The target is a VOC family protein from Micrococcales.

Target sequence: MKATHTAADEEPVVLRSVAPVFSTANVGQWLEHYRSLGFDVEAHDEDYGFAALGPVELHVSRNPEHDPHTTAGCAYVDVSNADTVWRRWSTAPGGMNVEPSDTDYGIREGAHIDPDGNLLRFGHRL

Starting binder sequence: MSRTADFEQYRVEFILTGEELRLIIRDLDNPGAEPLIVTVTAENGDLQLKFEKAPTDSQLLLAARIILGSSTFREMMGPIVGDERFERRR

In silico complex, binder last:
Amino acid sequence: MKATHTAADEEPVVLRSVAPVFSTANVGQWLEHYRSLGFDVEAHDEDYGFAALGPVELHVSRNPEHDPHTTAGCAYVDVSNADTVWRRWSTAPGGMNVEPSDTDYGIREGAHIDPDGNLLRFGHRL
Amino acid sequence: MSRTADFEQYRVEFILTGEELRLIIRDLDNPGAEPLIVTVTAENGDLQLKFEKAPTDSQLLLAARIILGSSTFREMMGPIVGDERFERRR
């Protein structure tokens, strides 16, 4: 007896991408910040926006009640060179930055916190 | 110059030396834990954060909340940064 199991009997799950959705009280100001970091930015409307740099895309949603304590988000970004990212993002105003350092899990990792308190960790393999 | 203030369940010691502000953050709900220690400097309108030990995500977000929300931070570091976001005007 020949048993056949094919993907034709079930549609596979295919994911295409992921974009962190951050929170802000003011989409325009969020977009201006990410443009200063080198992202290409675009507002969908007053309530939603996009920022892209290479293959990385970030979204933002307007929240008039935004509070860095409760609604700030975080994402990890794999980058080609953490020191290059840190140097470039540290020359643009409006953020908080953590200089990259070598971790015990084999990543050289830094961080950027935007004016809304949203966290971008970034790193590259050693 | 040193000041101590509470923020949420945390007790934060702020130690200003020159233009560097060191935060020693202790969790009053977990007094046996080692403190979170971060040194803050200003450069080109940005804040640079240097942690004594590699921080977790929660520790990074906590430091950010304190920096953005603490009146003590604003009073001590605001004149050095010169950024209205940290001066909390209106």

All structures and binding effects described here come from computation, not measurement.

## Round 1: position 8

The variant with E to H at position 8, modelled with the target, seems to bind no differently from the starting design. In a binder loop, E8 hydrogen-bonds to and rests against target H69, whereas histidine makes no lasting contact. Binder R65 also loses its hydrogen bond to H69, suggesting that these bonds contribute little. The start remains the running best.

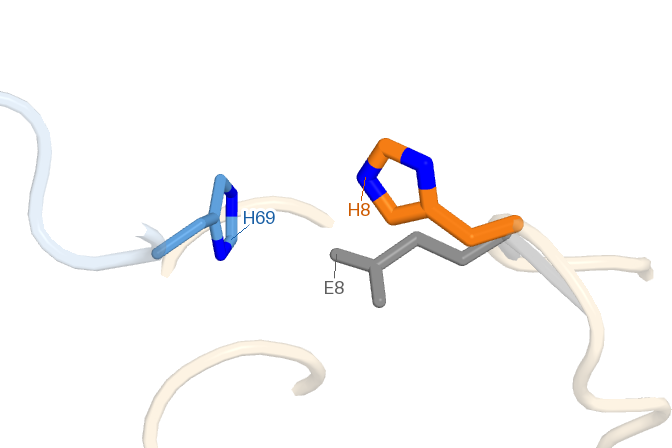
E to H at position 8, with the old side chain in gray, the new one in orange and target H69 in blue. Here and below, any dashes link polar atoms that lie close in one sampled model; the discussion ignores those that don't recur across predictions.

## Round 2: position 64

With A to M at position 64, the binder is predicted to hold the target about as firmly. Either residue in helix 1 lies against target I113. Binder L49 gains contact with target V98 and a backbone hydrogen bond to E99, while binder R65 loses its bond to H69. The substitution is not kept.

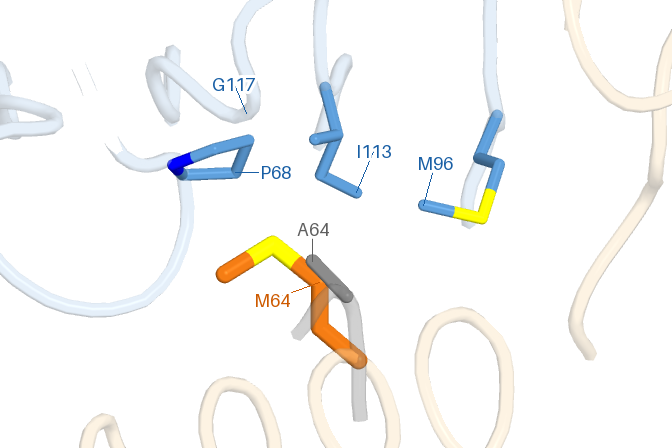
A to M at position 64, with target P68, M96, I113 and G117.

## Round 3: position 49

With L to M at position 49, predictions suggest the binder may well bind just as before. This strand 5 residue keeps its backbone hydrogen bond to target N97, while its packing shifts from M96 to V98. One hydrophobic contact apparently replaces another, and leucine stays.

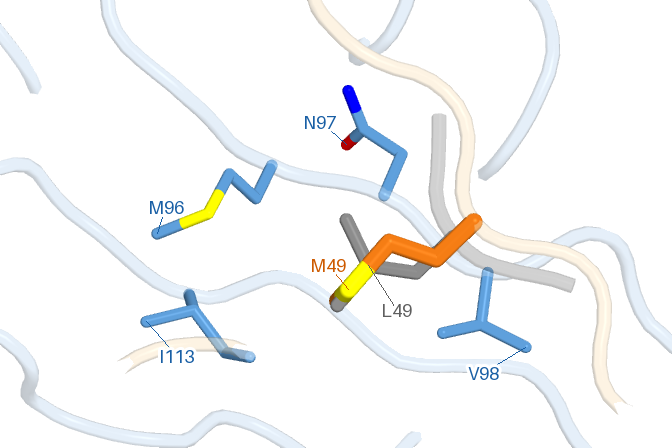
L to M at position 49, with target M96, N97, V98 and I113.

## Round 4: position 61

For L to V at position 61, the prediction is essentially no effect on binding. The shorter side chain in helix 1 no longer reaches target L119, and binder R85 loses its hold on target G94. The contacts do not explain why these losses are tolerated. The running best is unchanged.

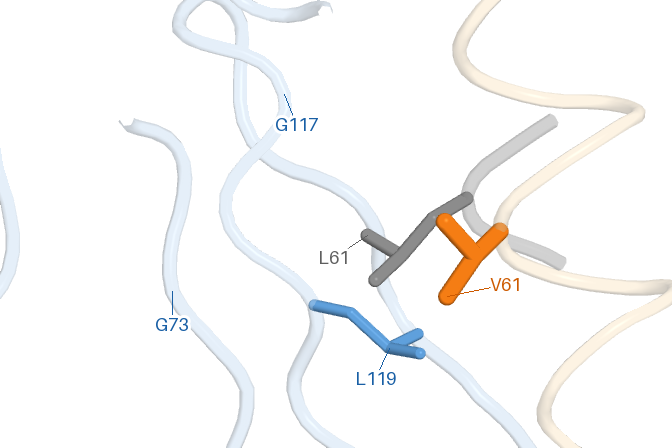
L to V at position 61, with target G73, G117 and L119.

## Round 5: position 46

The variant with D to F at position 46, modelled in the complex, is seemingly a weaker binder and is dropped. In strand 5, D46 hydrogen-bonds to target N97 and the backbone of G95. The variant cannot be placed reliably, so its contacts are unknown, but a bulky ring plausibly fits poorly so near the target backbone.

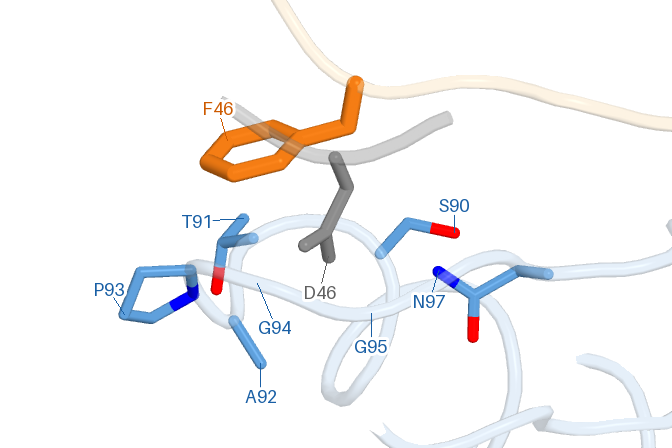
D to F at position 46, with target S90 through G95 and N97.

## Round 6: position 8

With E to Y at position 8, the binder is expected to grip the target about as firmly. Like histidine, tyrosine gives up the loop's contact with target H69, while binder L60 picks up target A111. Position 8 again appears to matter little, and glutamate stays.

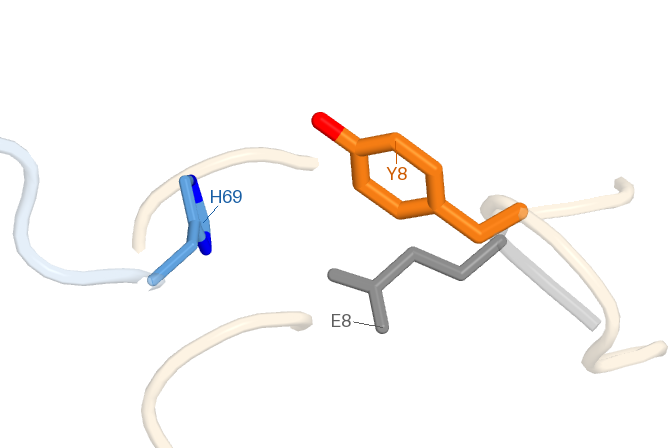
E to Y at position 8, with target H69.

## Round 7: position 49

With L to F at position 49, the modelled binder may well bind less avidly. Leucine sits against target M96 and pairs its backbone with N97, whereas the variant has no dependable placement. Since methionine is tolerated, the rigid ring may be the wrong shape for this strand pairing. Leucine is retained.

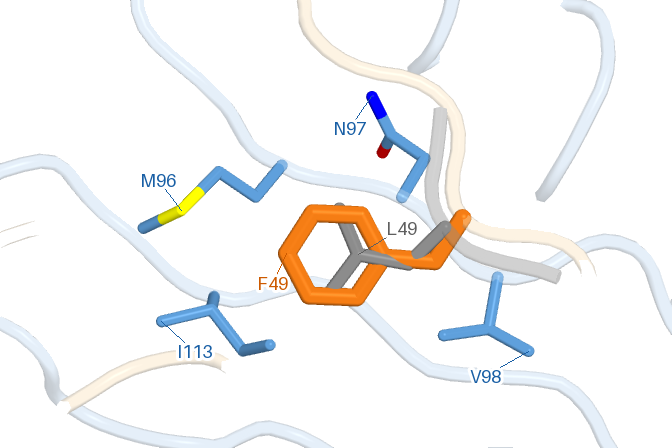
L to F at position 49, with target M96, N97, V98 and I113.

## Round 8: position 57

For D to Q at position 57, the prediction is greatly enhanced binding. Both residues in helix 1 contact target C74, L119 and R121, but the salt bridge to R121 becomes a hydrogen bond. Binder L49 and L60 gain target V98 and A111, respectively, while binder R65 loses its hydrogen bond to H69. A neutral amide may suit this partly hydrophobic patch because it is easier to bury than a charge. This variant becomes the running best.

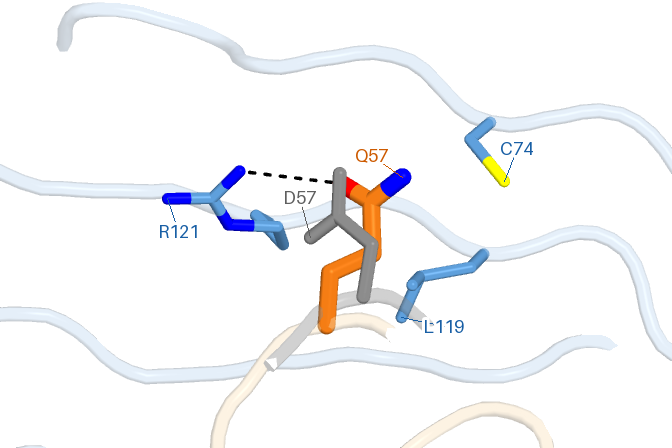
D to Q at position 57, with target C74, L119 and R121.

## Round 9: position 65

The variant with R to L at position 65, modelled with the target, seems to bind no differently from the new running best. Leucine preserves this helix 1 position's contact with target H69 and adds P68, so the positive charge appears dispensable. The substitution is not carried forward.

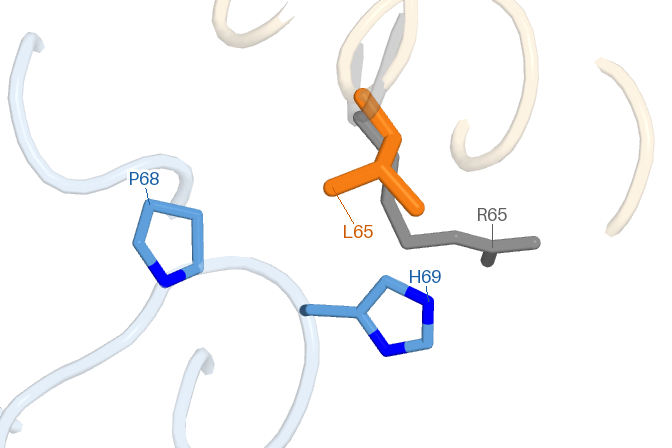
R to L at position 65, with target P68 and H69.

## Round 10: position 43

With E to P at position 43, the binder is computed to hold on about as firmly. In strand 4, glutamate only grazes target S90, and proline has no stable partner. Binder G45 and D46 lose contacts with target G94 and G95, perhaps offset by binder L49 bonding to the E99 backbone and L60 meeting V98. The running best stands.

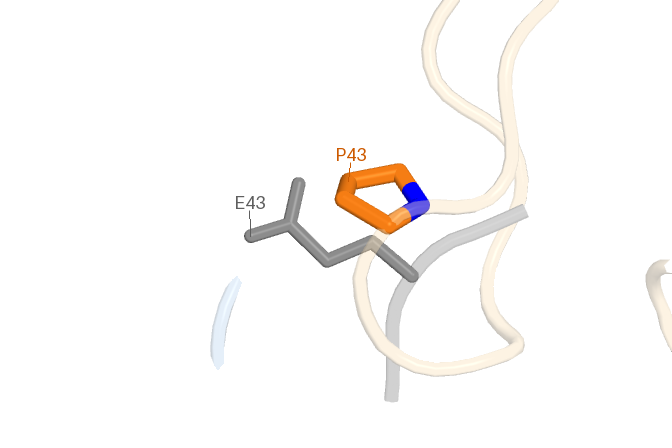
E to P at position 43, with no target residue near enough to be drawn.

## Round 11: position 57

With Q to F at position 57, predictions indicate the binder may well bind far less avidly. The ring still touches target C74 and R121 but loses L119 and the hydrogen bond to R121, and binder A64 parts from target I113. Removing the charge is apparently not enough: the site seems to prefer a flexible side chain that can also hydrogen-bond. Glutamine stays.

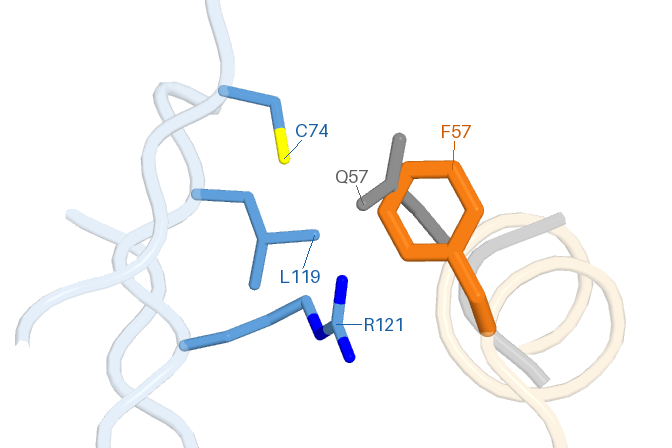
Q to F at position 57, with target C74, L119 and R121.

## Round 12: position 61

For L to M at position 61, the predicted effect on binding is negligible. Methionine keeps target L119 but loses C74, which leucine touches in the running best. Binder E8 and R65 regain hydrogen bonds to target H69 without evident benefit, and the substitution is set aside.

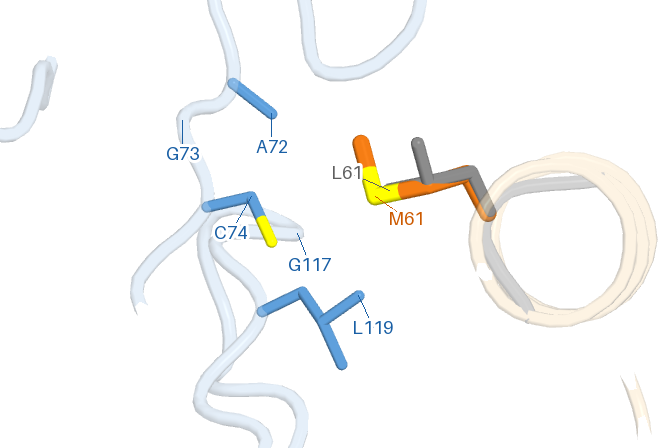
L to M at position 61, with target A72, G73, C74, G117 and L119.

## Round 13: position 49

The variant with L to R at position 49, modelled in the complex, is seemingly a much weaker binder and is discarded. Leucine lies against target M96 and V98, while the variant's position on the target is uncertain. A likely cause is the cost of burying a long, charged side chain against hydrophobic residues.

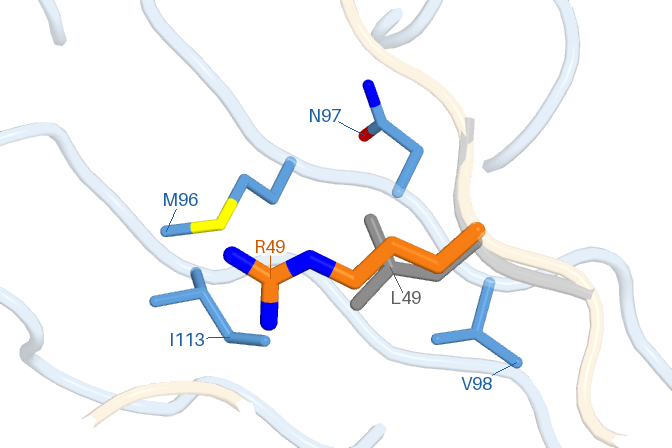
L to R at position 49, with the variant overlaid on the earlier design's pose beside target M96, N97, V98 and I113.

## Round 14: position 48

With Q to F at position 48, the binder is predicted to hold the target about as firmly. This strand 5 position trades hydrogen bonds to target W86 and S90 for packing against S90 and N97, and binder L49 loses target V98. The ring's packing may compensate for these losses. Glutamine is retained.

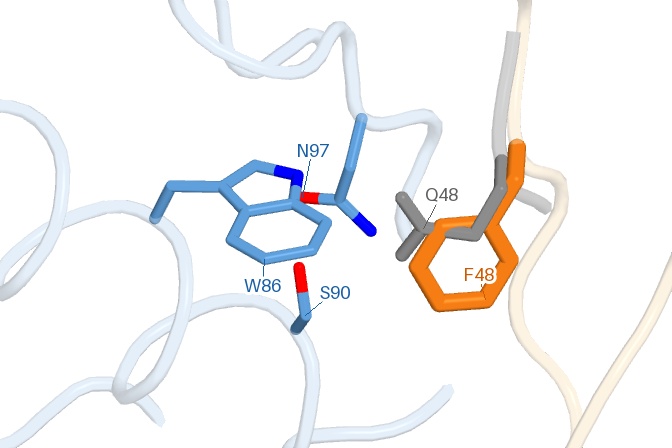
Q to F at position 48, with target W86, S90 and N97.

## Round 15: position 8

With E to M at position 8, the modelled binder may well bind as before. In the running best, glutamate only brushes target H69, and methionine does the same, consistent with a peripheral loop position. The substitution is not kept.

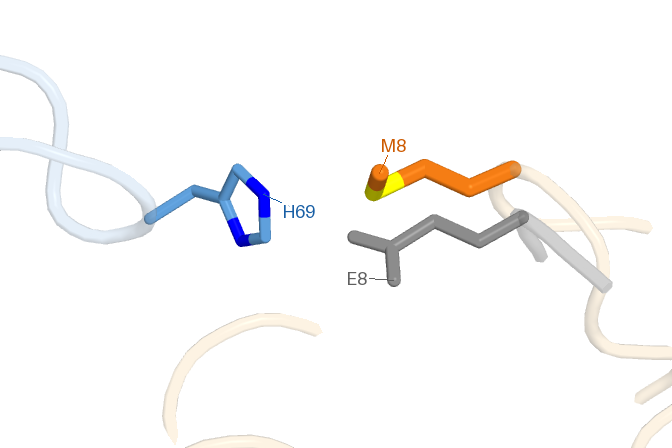
E to M at position 8, with target H69.

## Round 16: position 46

For D to S at position 46, the prediction is a large gain in binding. Serine keeps the hydrogen bond to target N97 and contacts G94 in place of P93 and G95. Binder N44 now bonds to the target S90 backbone and touches T91, while binder A64 reaches target M96. A small, neutral residue may let the strand settle against the target loop better than aspartate or phenylalanine does. This variant, which retains Q57, becomes the running best.

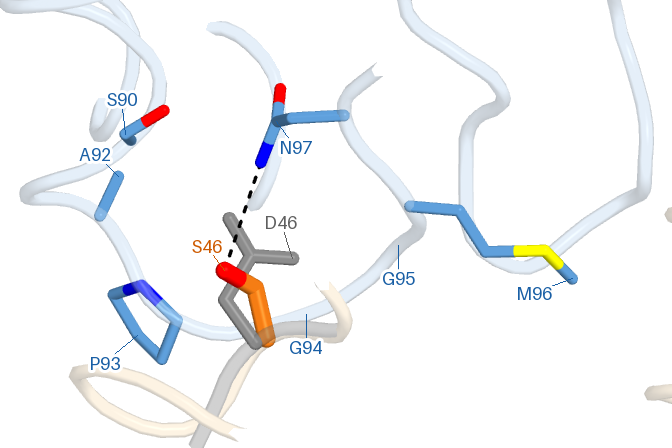
D to S at position 46, with target S90 and A92 through N97.

## Round 17: position 85

The variant with R to W at position 85, modelled with the target, is seemingly a stronger binder. In the running best, this helix 3 arginine has no persistent target contact. Tryptophan covers target G94, G95 and M96 and hydrogen-bonds to the G95 backbone, plausibly because glycines leave room for a flat ring. Binder R89 also engages target P115, while binder S46 shifts from G94 to P93 and loses its bond to N97. The substitution is kept.

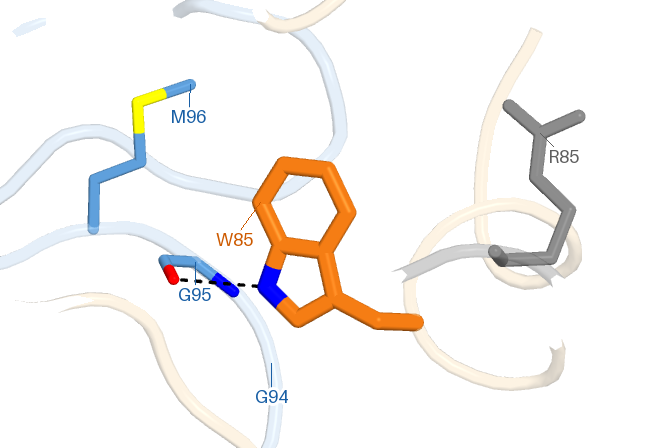
R to W at position 85, with the old binder overlaid on the new pose beside target G94, G95 and M96.

## The overall best design

The best design combines D to Q at position 57, D to S at position 46 and R to W at position 85. It is predicted to bind far better than the start, and its interface is modelled with confidence.

Final binder sequence: MSRTADFEQYRVEFILTGEELRLIIRDLDNPGAEPLIVTVTAENGSLQLKFEKAPTQSQLLLAARIILGSSTFREMMGPIVGDEWFERRR

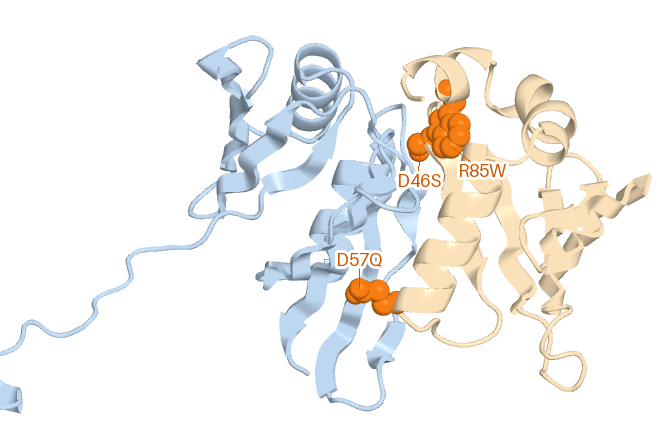
The final complex, with the target in pale blue, the binder in pale orange and side chains that differ from the start as orange spheres.

## What the target wants

The predictions favor backbone pairing of binder G45, L47 and L49 with target G94, G95 and N97. Hydrophobic side chains support it: binder L47, L49, A64, I67 and L68 surround target M96, F51 meets target V98, and L60 and L61 cover target L119.

Within this frame, they favor a small, neutral serine at binder position 46, leucine or methionine at 49, an uncharged hydrogen-bonding glutamine at 57, and tryptophan at 85 against the target's glycine loop. They disfavor phenylalanine at 46, 49 or 57, aspartate at 46 or 57, and arginine at 49. The substitutions tried at 8, 43, 48, 61, 64 and 65 leave predicted binding about the same, and hydrogen bonds to target H69 appear to offer little.